User: The target is a DUF2132 domain-containing protein.

Target sequence: MTEPTEKPQPDLAQSDKAQPRNPLHGLTLEAIVTELVAYYGWEQLGEQINIRCFTDDPSIKSSLKFLRKTPWAREKVESLYLYVQRKQSKKKEGPHGI

Starting minibinder sequence: SPEDERELRRIARENAEEAYRILEERRAALGGGSAAAAEEYGENGEITPDDVAAASLNLFAEKYASSPRLMRLLERYLSIIEDMEPEILRELQQ

In silico complex, binder last:
């Protein structure tokens, strides 16, 4: 029995404290944004989080500058990343014909 | 709602002006035009509309943390301030 993303728990509110590790540990904000852009593309990313740095002439550099100064927006980005990471983990376990 | 929109716009103007003042004080403390200021702000150490938007959003979150209604409008607030602060910044720099 491995704990590879804890099928029994969502990404956040865990009542049994089954999340001893920070899944963002060792990740830079640049890596997070880069992977979100690879997953969504800029257009869809801006639809998920409607901020100007994702919709108007978007770039990694301009996005990082804004997000580093804006804790609320950074938290939205990090939460979306964890959501995507969880979705990709379920895909890697196979189609599960559920 | 029209009333929420008017309230958010009033707050946006007040916060953008306050944000600009705070950013100017920080820029001056870094020795405006220095390498540190250029790294923190635009390439010439200038305050940009995105700097004002970020600071204004932070002020909103600080000032209204105890108002669940206003905190739920925070995403709408950011949209409003992003629309307004280029014009506001231009006025403040005159």
């Amino acid at each position: 029995m491995t704990e590879p993303t804890e099928k029994p728990q969502p990404d956040l509110a865990q009542s049994d404290k089954a999340q001893p590790r920070n899944p963002l540990h060792g990740l830079t904000l640049e890596a997070i944004v880069t992977e979100l852009v690879a997953y969504y593309g800029w257009e869809q990313l801006g639809e998920q989080i409607n901020i100007r740095c994702f919709t108007d002439d978007p770039s990694i550099k301009s996005s990082l500058k804004f997000l580093r100064k804006t804790p609320w927006a950074r938290e939205k980005v990090e939460s979306l990343y964890l959501y995507v990471q969880r979705k990709q983990s379920k895909k890697k376990e196979g189609p599960h014909g559920i | 709602s029209p009333e929420d929109e008017r309230e958010l716009r009033r707050i946006a103007r007040e916060n953008a002006e306050e944000a600009y003042r705070i950013l100017e004080e920080r820029r001056a403390a870094l020795g405006g035009g220095s390498a540190a200021a250029a790294e923190e702000y635009g390439e010439n150490g200038e305050i940009t509309p995105d700097d004002v938007a970020a600071a204004s959003l932070n002020l909103f979150a600080e000032k209204y943390a105890s108002s669940p209604r206003l905190m739920r409008l925070l995403e709408r607030y950011l949209s409003i301030i992003e629309d307004m602060e280029p014009e506001i910044l231009r006025e403040l720099q005159q």

All structures and binding outcomes here are computed, not measured.

The first trial changes the binder's Tyr41 to Met, in a loop, and Asn58 to Arg, on helix 3. Tyr41's backbone hydrogen-bonds to target Lys65, and Asn58 bonds to the backbone of target Lys69. Does this improve binding, or is it a liability?

Expert: It's a large predicted liability. No reliable bound arrangement emerges, perhaps because the long arginine cannot reproduce asparagine's short-range hydrogen bond.

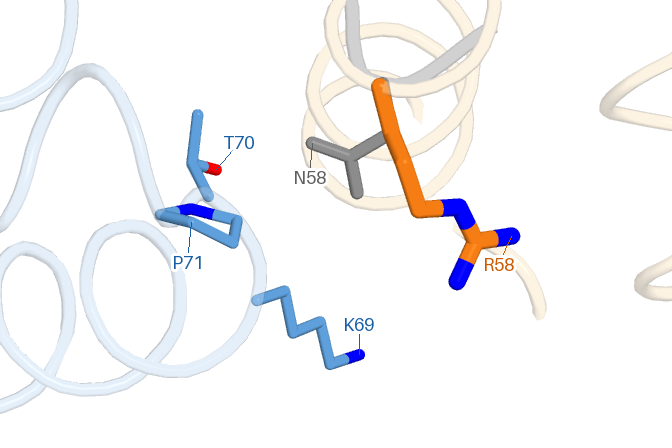
Asn58 to Arg overlaid on the earlier pose near target Lys69, Thr70 and Pro71, with the old side chain gray, the new orange and target residues blue. The close-ups each come from a single predicted structure, whose polar contacts are dashed; the text counts only contacts that most of the models share.

User: Leu74 on helix 4 rests against target Trp72, and Glu85 salt-bridges target Arg52. How do Leu74 to Met and Glu85 to Ala affect the favorability of binding?

Expert: Predicted favorability rises sharply, and this becomes the working design. Met74 keeps the Trp72 contact, binder Leu57 loses it, and Ala85 has no lasting partner. Flexible methionine may fit the ring better, though either substitution could be responsible.

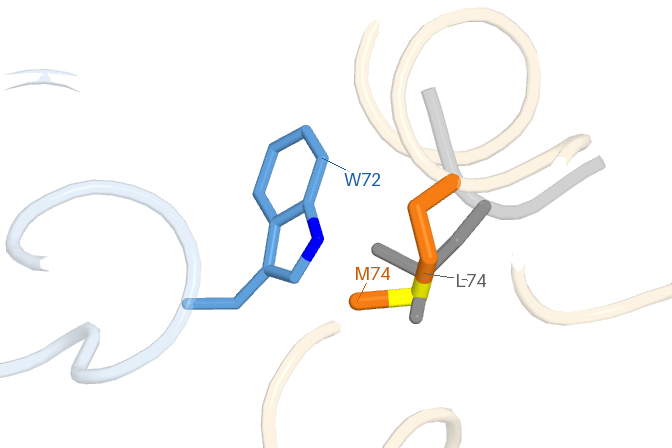
Leu74 to Met beside target Trp72.

User: Glu40 on helix 2 bonds through its backbone to target Lys69, while Tyr41 now only grazes target Lys65. With Glu40 to Tyr and Tyr41 to Trp, would binding suffer?

Expert: Yes, predicted binding suffers. Both contacts persist, and binder Asp50 gains a salt bridge to target Arg52, so the contacts don't explain the decline.

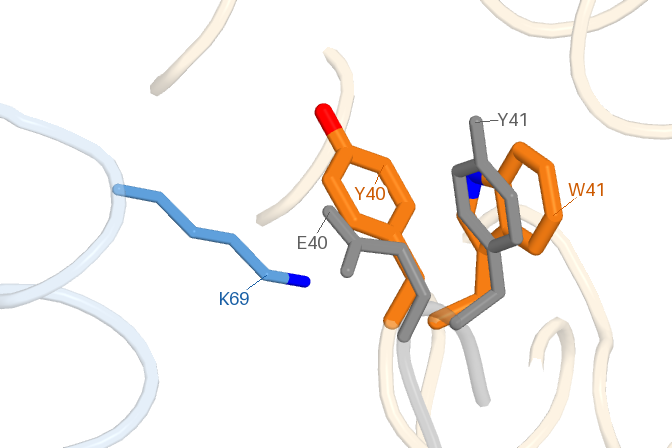
Glu40 to Tyr and Tyr41 to Trp, with target Lys69.

User: Leu78 on helix 4 lies against target Ile51 and Phe66. Is Leu78 to Val, together with Glu40 to Tyr at the Lys69 contact, an improvement or a regression?

Expert: A large predicted regression, with no dependable placement on the target. Valine may be too short to reach both hydrophobic residues, and it is less suited to helices.

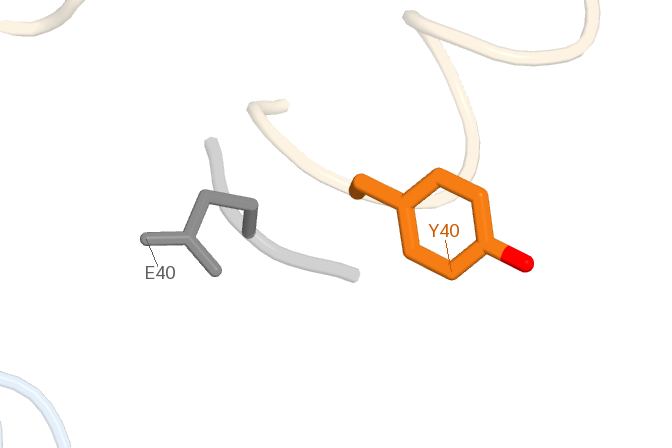
Glu40 to Tyr overlaid on the earlier pose.

User: Glu82 on helix 4 presses against target Arg52, each hydrogen-bonding to the other's backbone. Could Glu82 to Asp, with Glu40 to Asp, weaken the interaction?

Expert: Yes, it is predicted to weaken greatly. Asp82 keeps those contacts, but the binder shifts and Asp40 loses the bond to target Lys69. Shorter side chains may make both sites hard to satisfy together.

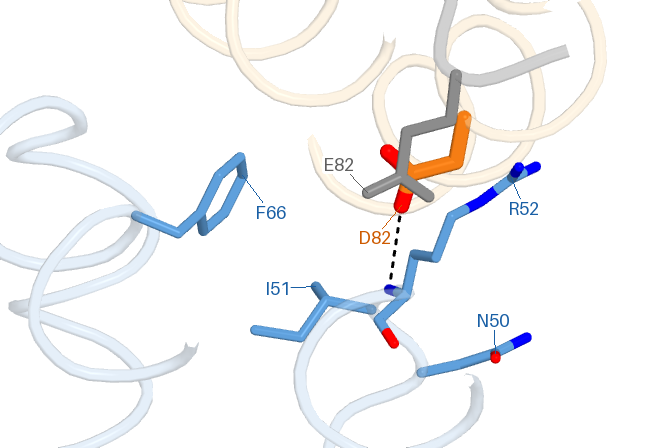
Glu82 to Asp among target Asn50, Ile51, Arg52 and Phe66.

User: Glu82's neighbor Asp83 salt-bridges target Arg52. Are Glu82 to Asn and Asp83 to Lys predicted to improve on the working design?

Expert: No, they are a long step backward. Asn82 touches Arg52 but bonds to target Asn50's backbone instead, and Lys83 has no stable contact. Binder Asp50 and Ser79 pick up Arg52 and Asn50 respectively, apparently too little to replace two acids near the arginine.

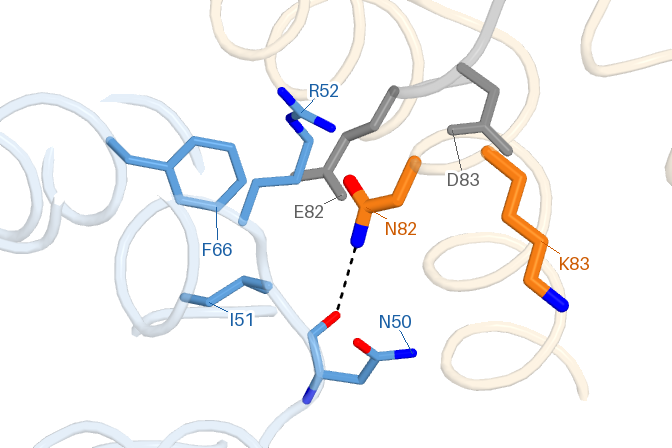
Glu82 to Asn and Asp83 to Lys near target Asn50 and Arg52.

User: Leu57 on helix 3 touches target Thr70. Does Leu57 to Ile, with Glu82 to Asn at target Arg52, help or hurt?

Expert: It hurts predicted binding badly. Ile57 still meets Thr70, but Asn82 touches Arg52 without hydrogen bonds. That loss likely outweighs a new salt bridge from binder Asp50 to Arg52.

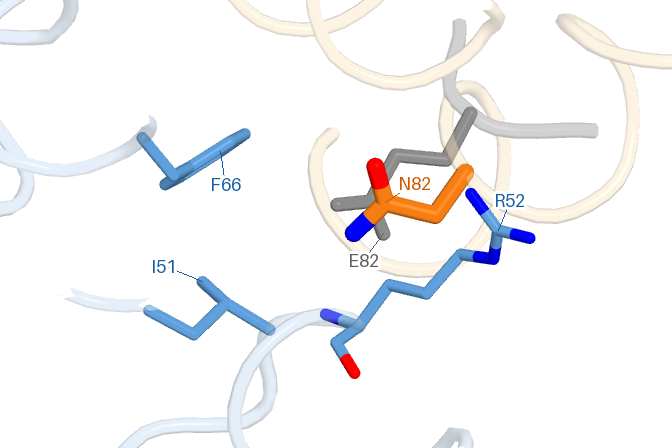
Glu82 to Asn beside target Ile51, Arg52 and Phe66.

User: Ala54 on helix 3 sits against target Phe66. How does favorability respond to Ala54 to Thr plus Glu82 to Met?

Expert: It falls steeply in the predictions. Thr54 contacts target Lys69 instead, and binder Leu57 regains target Trp72. Met82 lies against target Arg52 without glutamate's charge or hydrogen bonds, a plausible part of the cost.

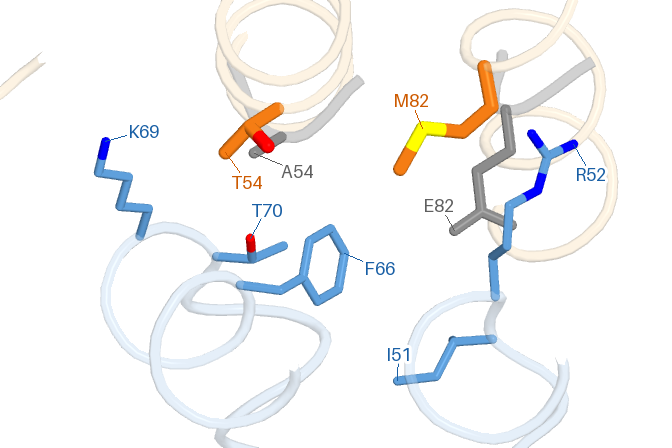
Glu82 to Met and Ala54 to Thr, with target Arg52, Phe66 and Lys69.

User: Asp51 on helix 3 salt-bridges target Lys69, and Glu75 on helix 4 leans on target Trp72. Would binding suffer with Asp51 to Glu and Glu75 to Ala?

Expert: Yes, severely, according to the predictions, which give no convincing complex. The longer acid may misplace the salt bridge, while alanine offers the ring less surface.

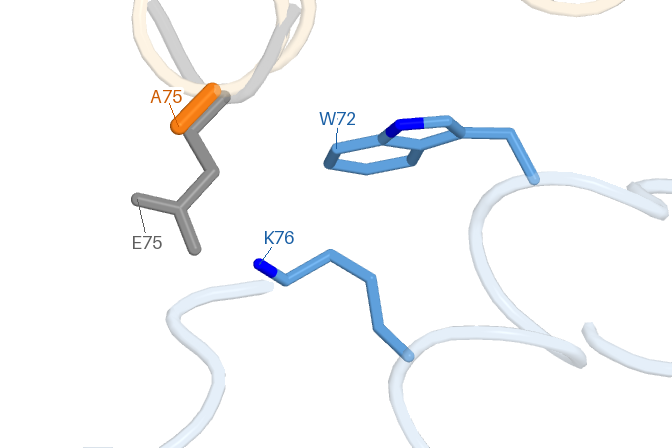
Glu75 to Ala overlaid on the earlier pose near target Trp72 and Lys76.

User: Returning to the contacts with target Lys65 and Arg52, are Tyr41 to Phe and Glu82 to Asn an improvement or a regression?

Expert: A large computed regression. Phe41's backbone bonds to Lys65 and binder Asp50 bridges to Arg52, but Asn82 again lacks the hydrogen bonds to Arg52, the likely cause.

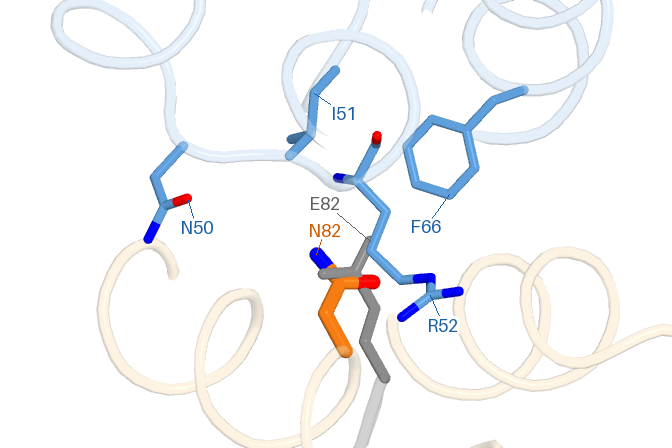
Glu82 to Asn among target Asn50, Ile51, Arg52 and Phe66.

User: Could Glu82 to Ala and Asp83 to Glu, replacing two partners of target Arg52, weaken the interaction?

Expert: Yes, a major weakening is expected. Ala82 only brushes target Asn50 and Arg52, and Glu83 holds no contact, suggesting that nearby negative charge is not enough. Binder Asp50, Leu57 and Ser79 gain contacts without making up the difference.

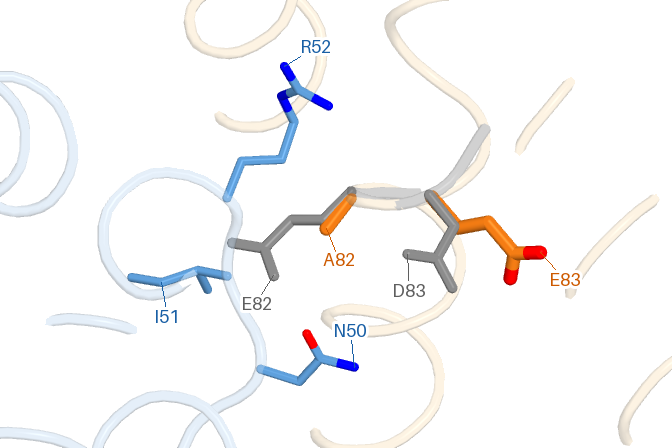
Glu82 to Ala and Asp83 to Glu near target Asn50, Ile51 and Arg52, with the old binder overlaid on the new pose.

User: Ala61 on helix 3 has no regular partner, and Glu75 touches target Trp72. Are Ala61 to Gln and Glu75 to Asp predicted to be an improvement?

Expert: Yes, and both enter the working design. Gln61 lightly touches Trp72, while Asp75 keeps the ring contact and adds a salt bridge to target Lys76. Either addition could account for the gain.

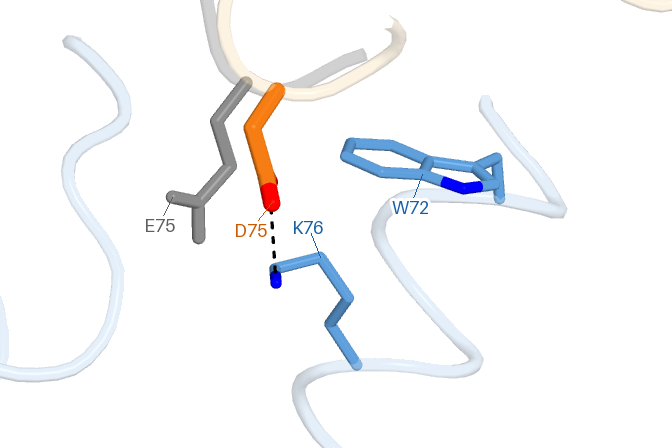
Glu75 to Asp with target Trp72 and Lys76.

User: Ala38 on helix 2 skims target Lys65, and Met74 meets target Trp72. Do Ala38 to Glu and Met74 to Ser improve binding, or are they a liability?

Expert: They're a predicted liability. Glu38 gains a backbone hydrogen bond to Lys65 and Ser74 still touches Trp72, but small, polar serine probably covers the aromatic surface less well.

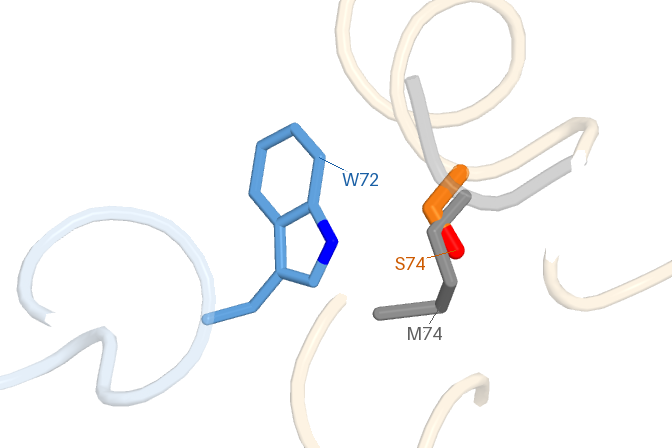
Met74 to Ser beside target Trp72.

User: How is favorability affected by Ala54 to Glu and Glu82 to Asn, at the contacts with target Phe66 and Arg52?

Expert: Computed favorability drops sharply, and the binder's placement is uncertain. A larger, charged residue against Phe66 may compound the loss of the acid beside Arg52.

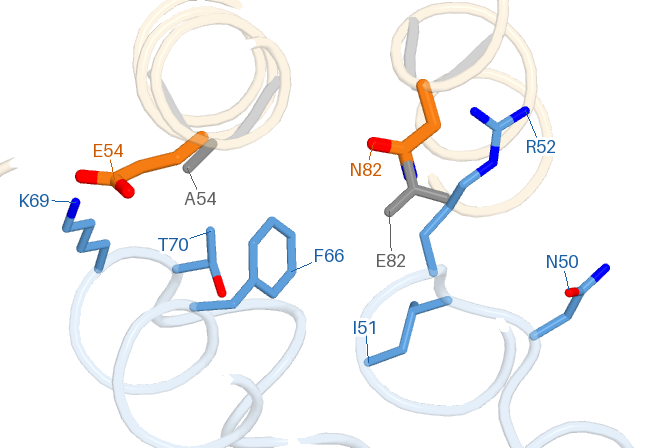
Glu82 to Asn and Ala54 to Glu overlaid on the earlier pose near target Arg52, Phe66 and Lys69.

User: Ala54 faces target Phe66, while Asp75 engages target Trp72 and Lys76. Would binding suffer with Ala54 to Leu and Asp75 to Gln?

Expert: Yes, predicted binding suffers greatly, with no trustworthy docking. Position 54 may lack room even for a hydrophobic replacement, and neutral glutamine cannot form the salt bridge.

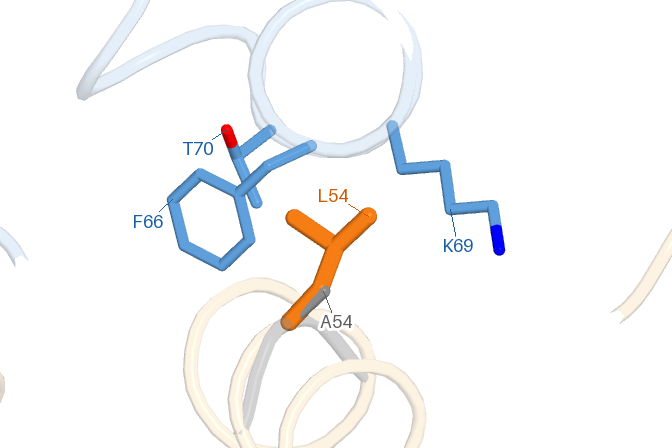
Ala54 to Leu overlaid on the earlier pose near target Phe66, Lys69 and Thr70.

User: At the contacts with target Lys69 and Trp72, are Glu40 to Asp and Met74 to Gln an improvement or a regression?

Expert: A large predicted regression, without a well-defined complex. A polar amide may suit Trp72 less than methionine does, though Asp40 could also contribute.

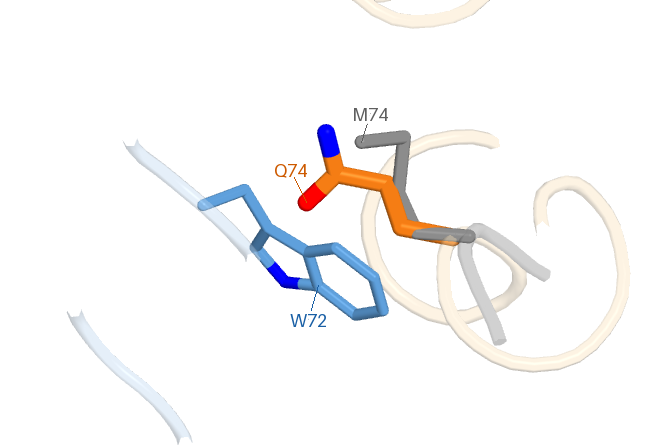
Met74 to Gln beside target Trp72.

User: Tyr41's backbone currently bonds to target Lys65, and Asp75 contacts target Trp72 and Lys76. Could Tyr41 to Trp and Asp75 to Met weaken the interaction?

Expert: Unlikely; they are predicted to strengthen it, and both join the working design. Trp41 only grazes Lys65. Met75 gives up the salt bridge but spans target Ile49, Asn50 and Trp72. That broader packing plausibly helps, although its effect isn't isolated.

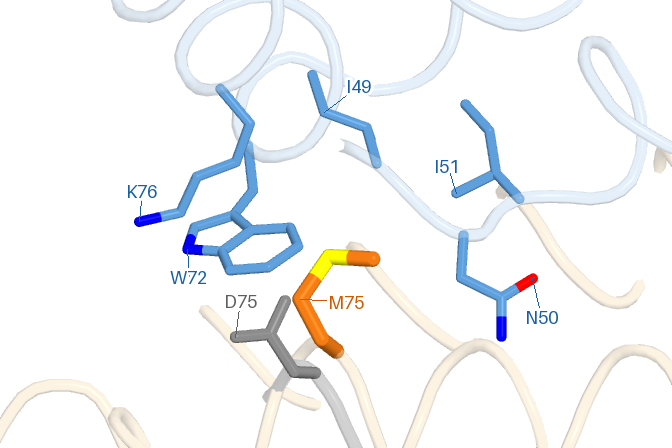
Asp75 to Met among target Ile49, Asn50, Trp72 and Lys76.

User: Gly42 in the loop brushes target Lys65, and Asn58 bonds to target Lys69's backbone. Are Gly42 to Glu and Asn58 to Trp predicted to improve on the working design?

Expert: No, they are a big step backward, with no credible binding mode. Bulky tryptophan may disrupt the hydrogen bond, and replacing glycine may strain the loop.

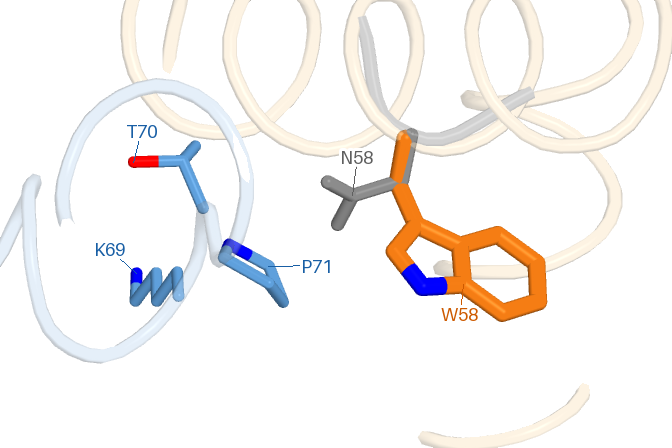
Asn58 to Trp overlaid on the earlier pose near target Lys69, Thr70 and Pro71.

User: Leu78 contacts target Ile51 and Phe66, and Glu82 holds target Arg52. Do Leu78 to Ala and Glu82 to Asn help or hurt?

Expert: Neither; predicted binding is about level, and the working design stays. The binder shifts: Ala78 meets target Trp72, and Asn82 hydrogen-bonds to target Asn50, Arg52 and Thr55. Binder Pro49 and Asp50 also engage Arg52, although Asp50 nears the like-charged target Asp56 and Met75 loses target Asn50. The smaller residue at 78 may allow a position in which asparagine finds enough partners.

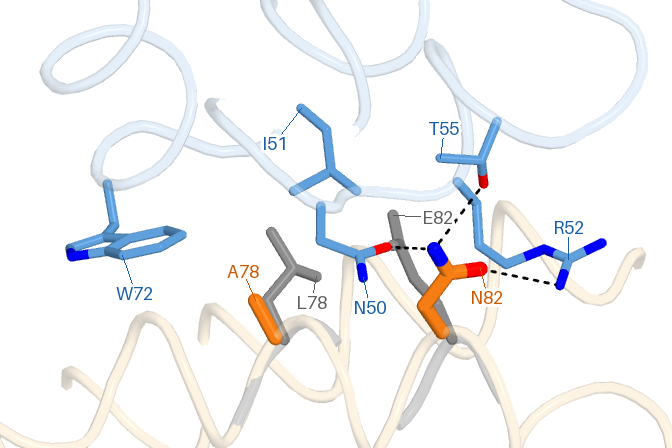
Glu82 to Asn and Leu78 to Ala near target Asn50, Arg52, Thr55 and Trp72, with the old binder overlaid on the new pose.

User: Which design ranks best overall?

Expert: The one carrying Tyr41 to Trp, Ala61 to Gln, Leu74 to Met, Glu75 to Met and Glu85 to Ala. It is predicted to bind far better than the start, with a confidently modelled interface.

Final sequence: SPEDERELRRIARENAEEAYRILEERRAALGGGSAAAAEEWGENGEITPDDVAAASLNLFQEKYASSPRLMRLMMRYLSIIEDMAPEILRELQQ

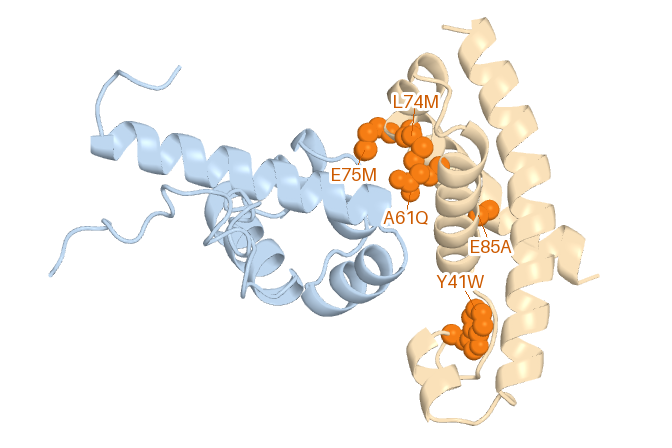
The final complex, with the target pale blue, the binder pale orange and side chains that differ from the start as orange spheres.

User: What does this target want from a binder?

Expert: The predictions favor hydrophobic packing supported by precisely placed polar contacts. Methionines at binder positions 74 and 75 join Gln61 around target Trp72. Leu78 covers target Ile51 and Phe66, small Ala54 fits against Phe66, and Leu57 meets target Thr70. Glu82 hydrogen-bonds with target Arg52, while Asp51, Asn58 and the backbone of Glu40 hold target Lys69.

Because the substitutions come in pairs, rules for single positions are inferences. The predictions argue against enlarging binder positions 54 or 58, making 74 polar, or replacing Glu40. They also favor keeping Glu82, whose replacement is tolerated only alongside Ala78, with the binder shifted.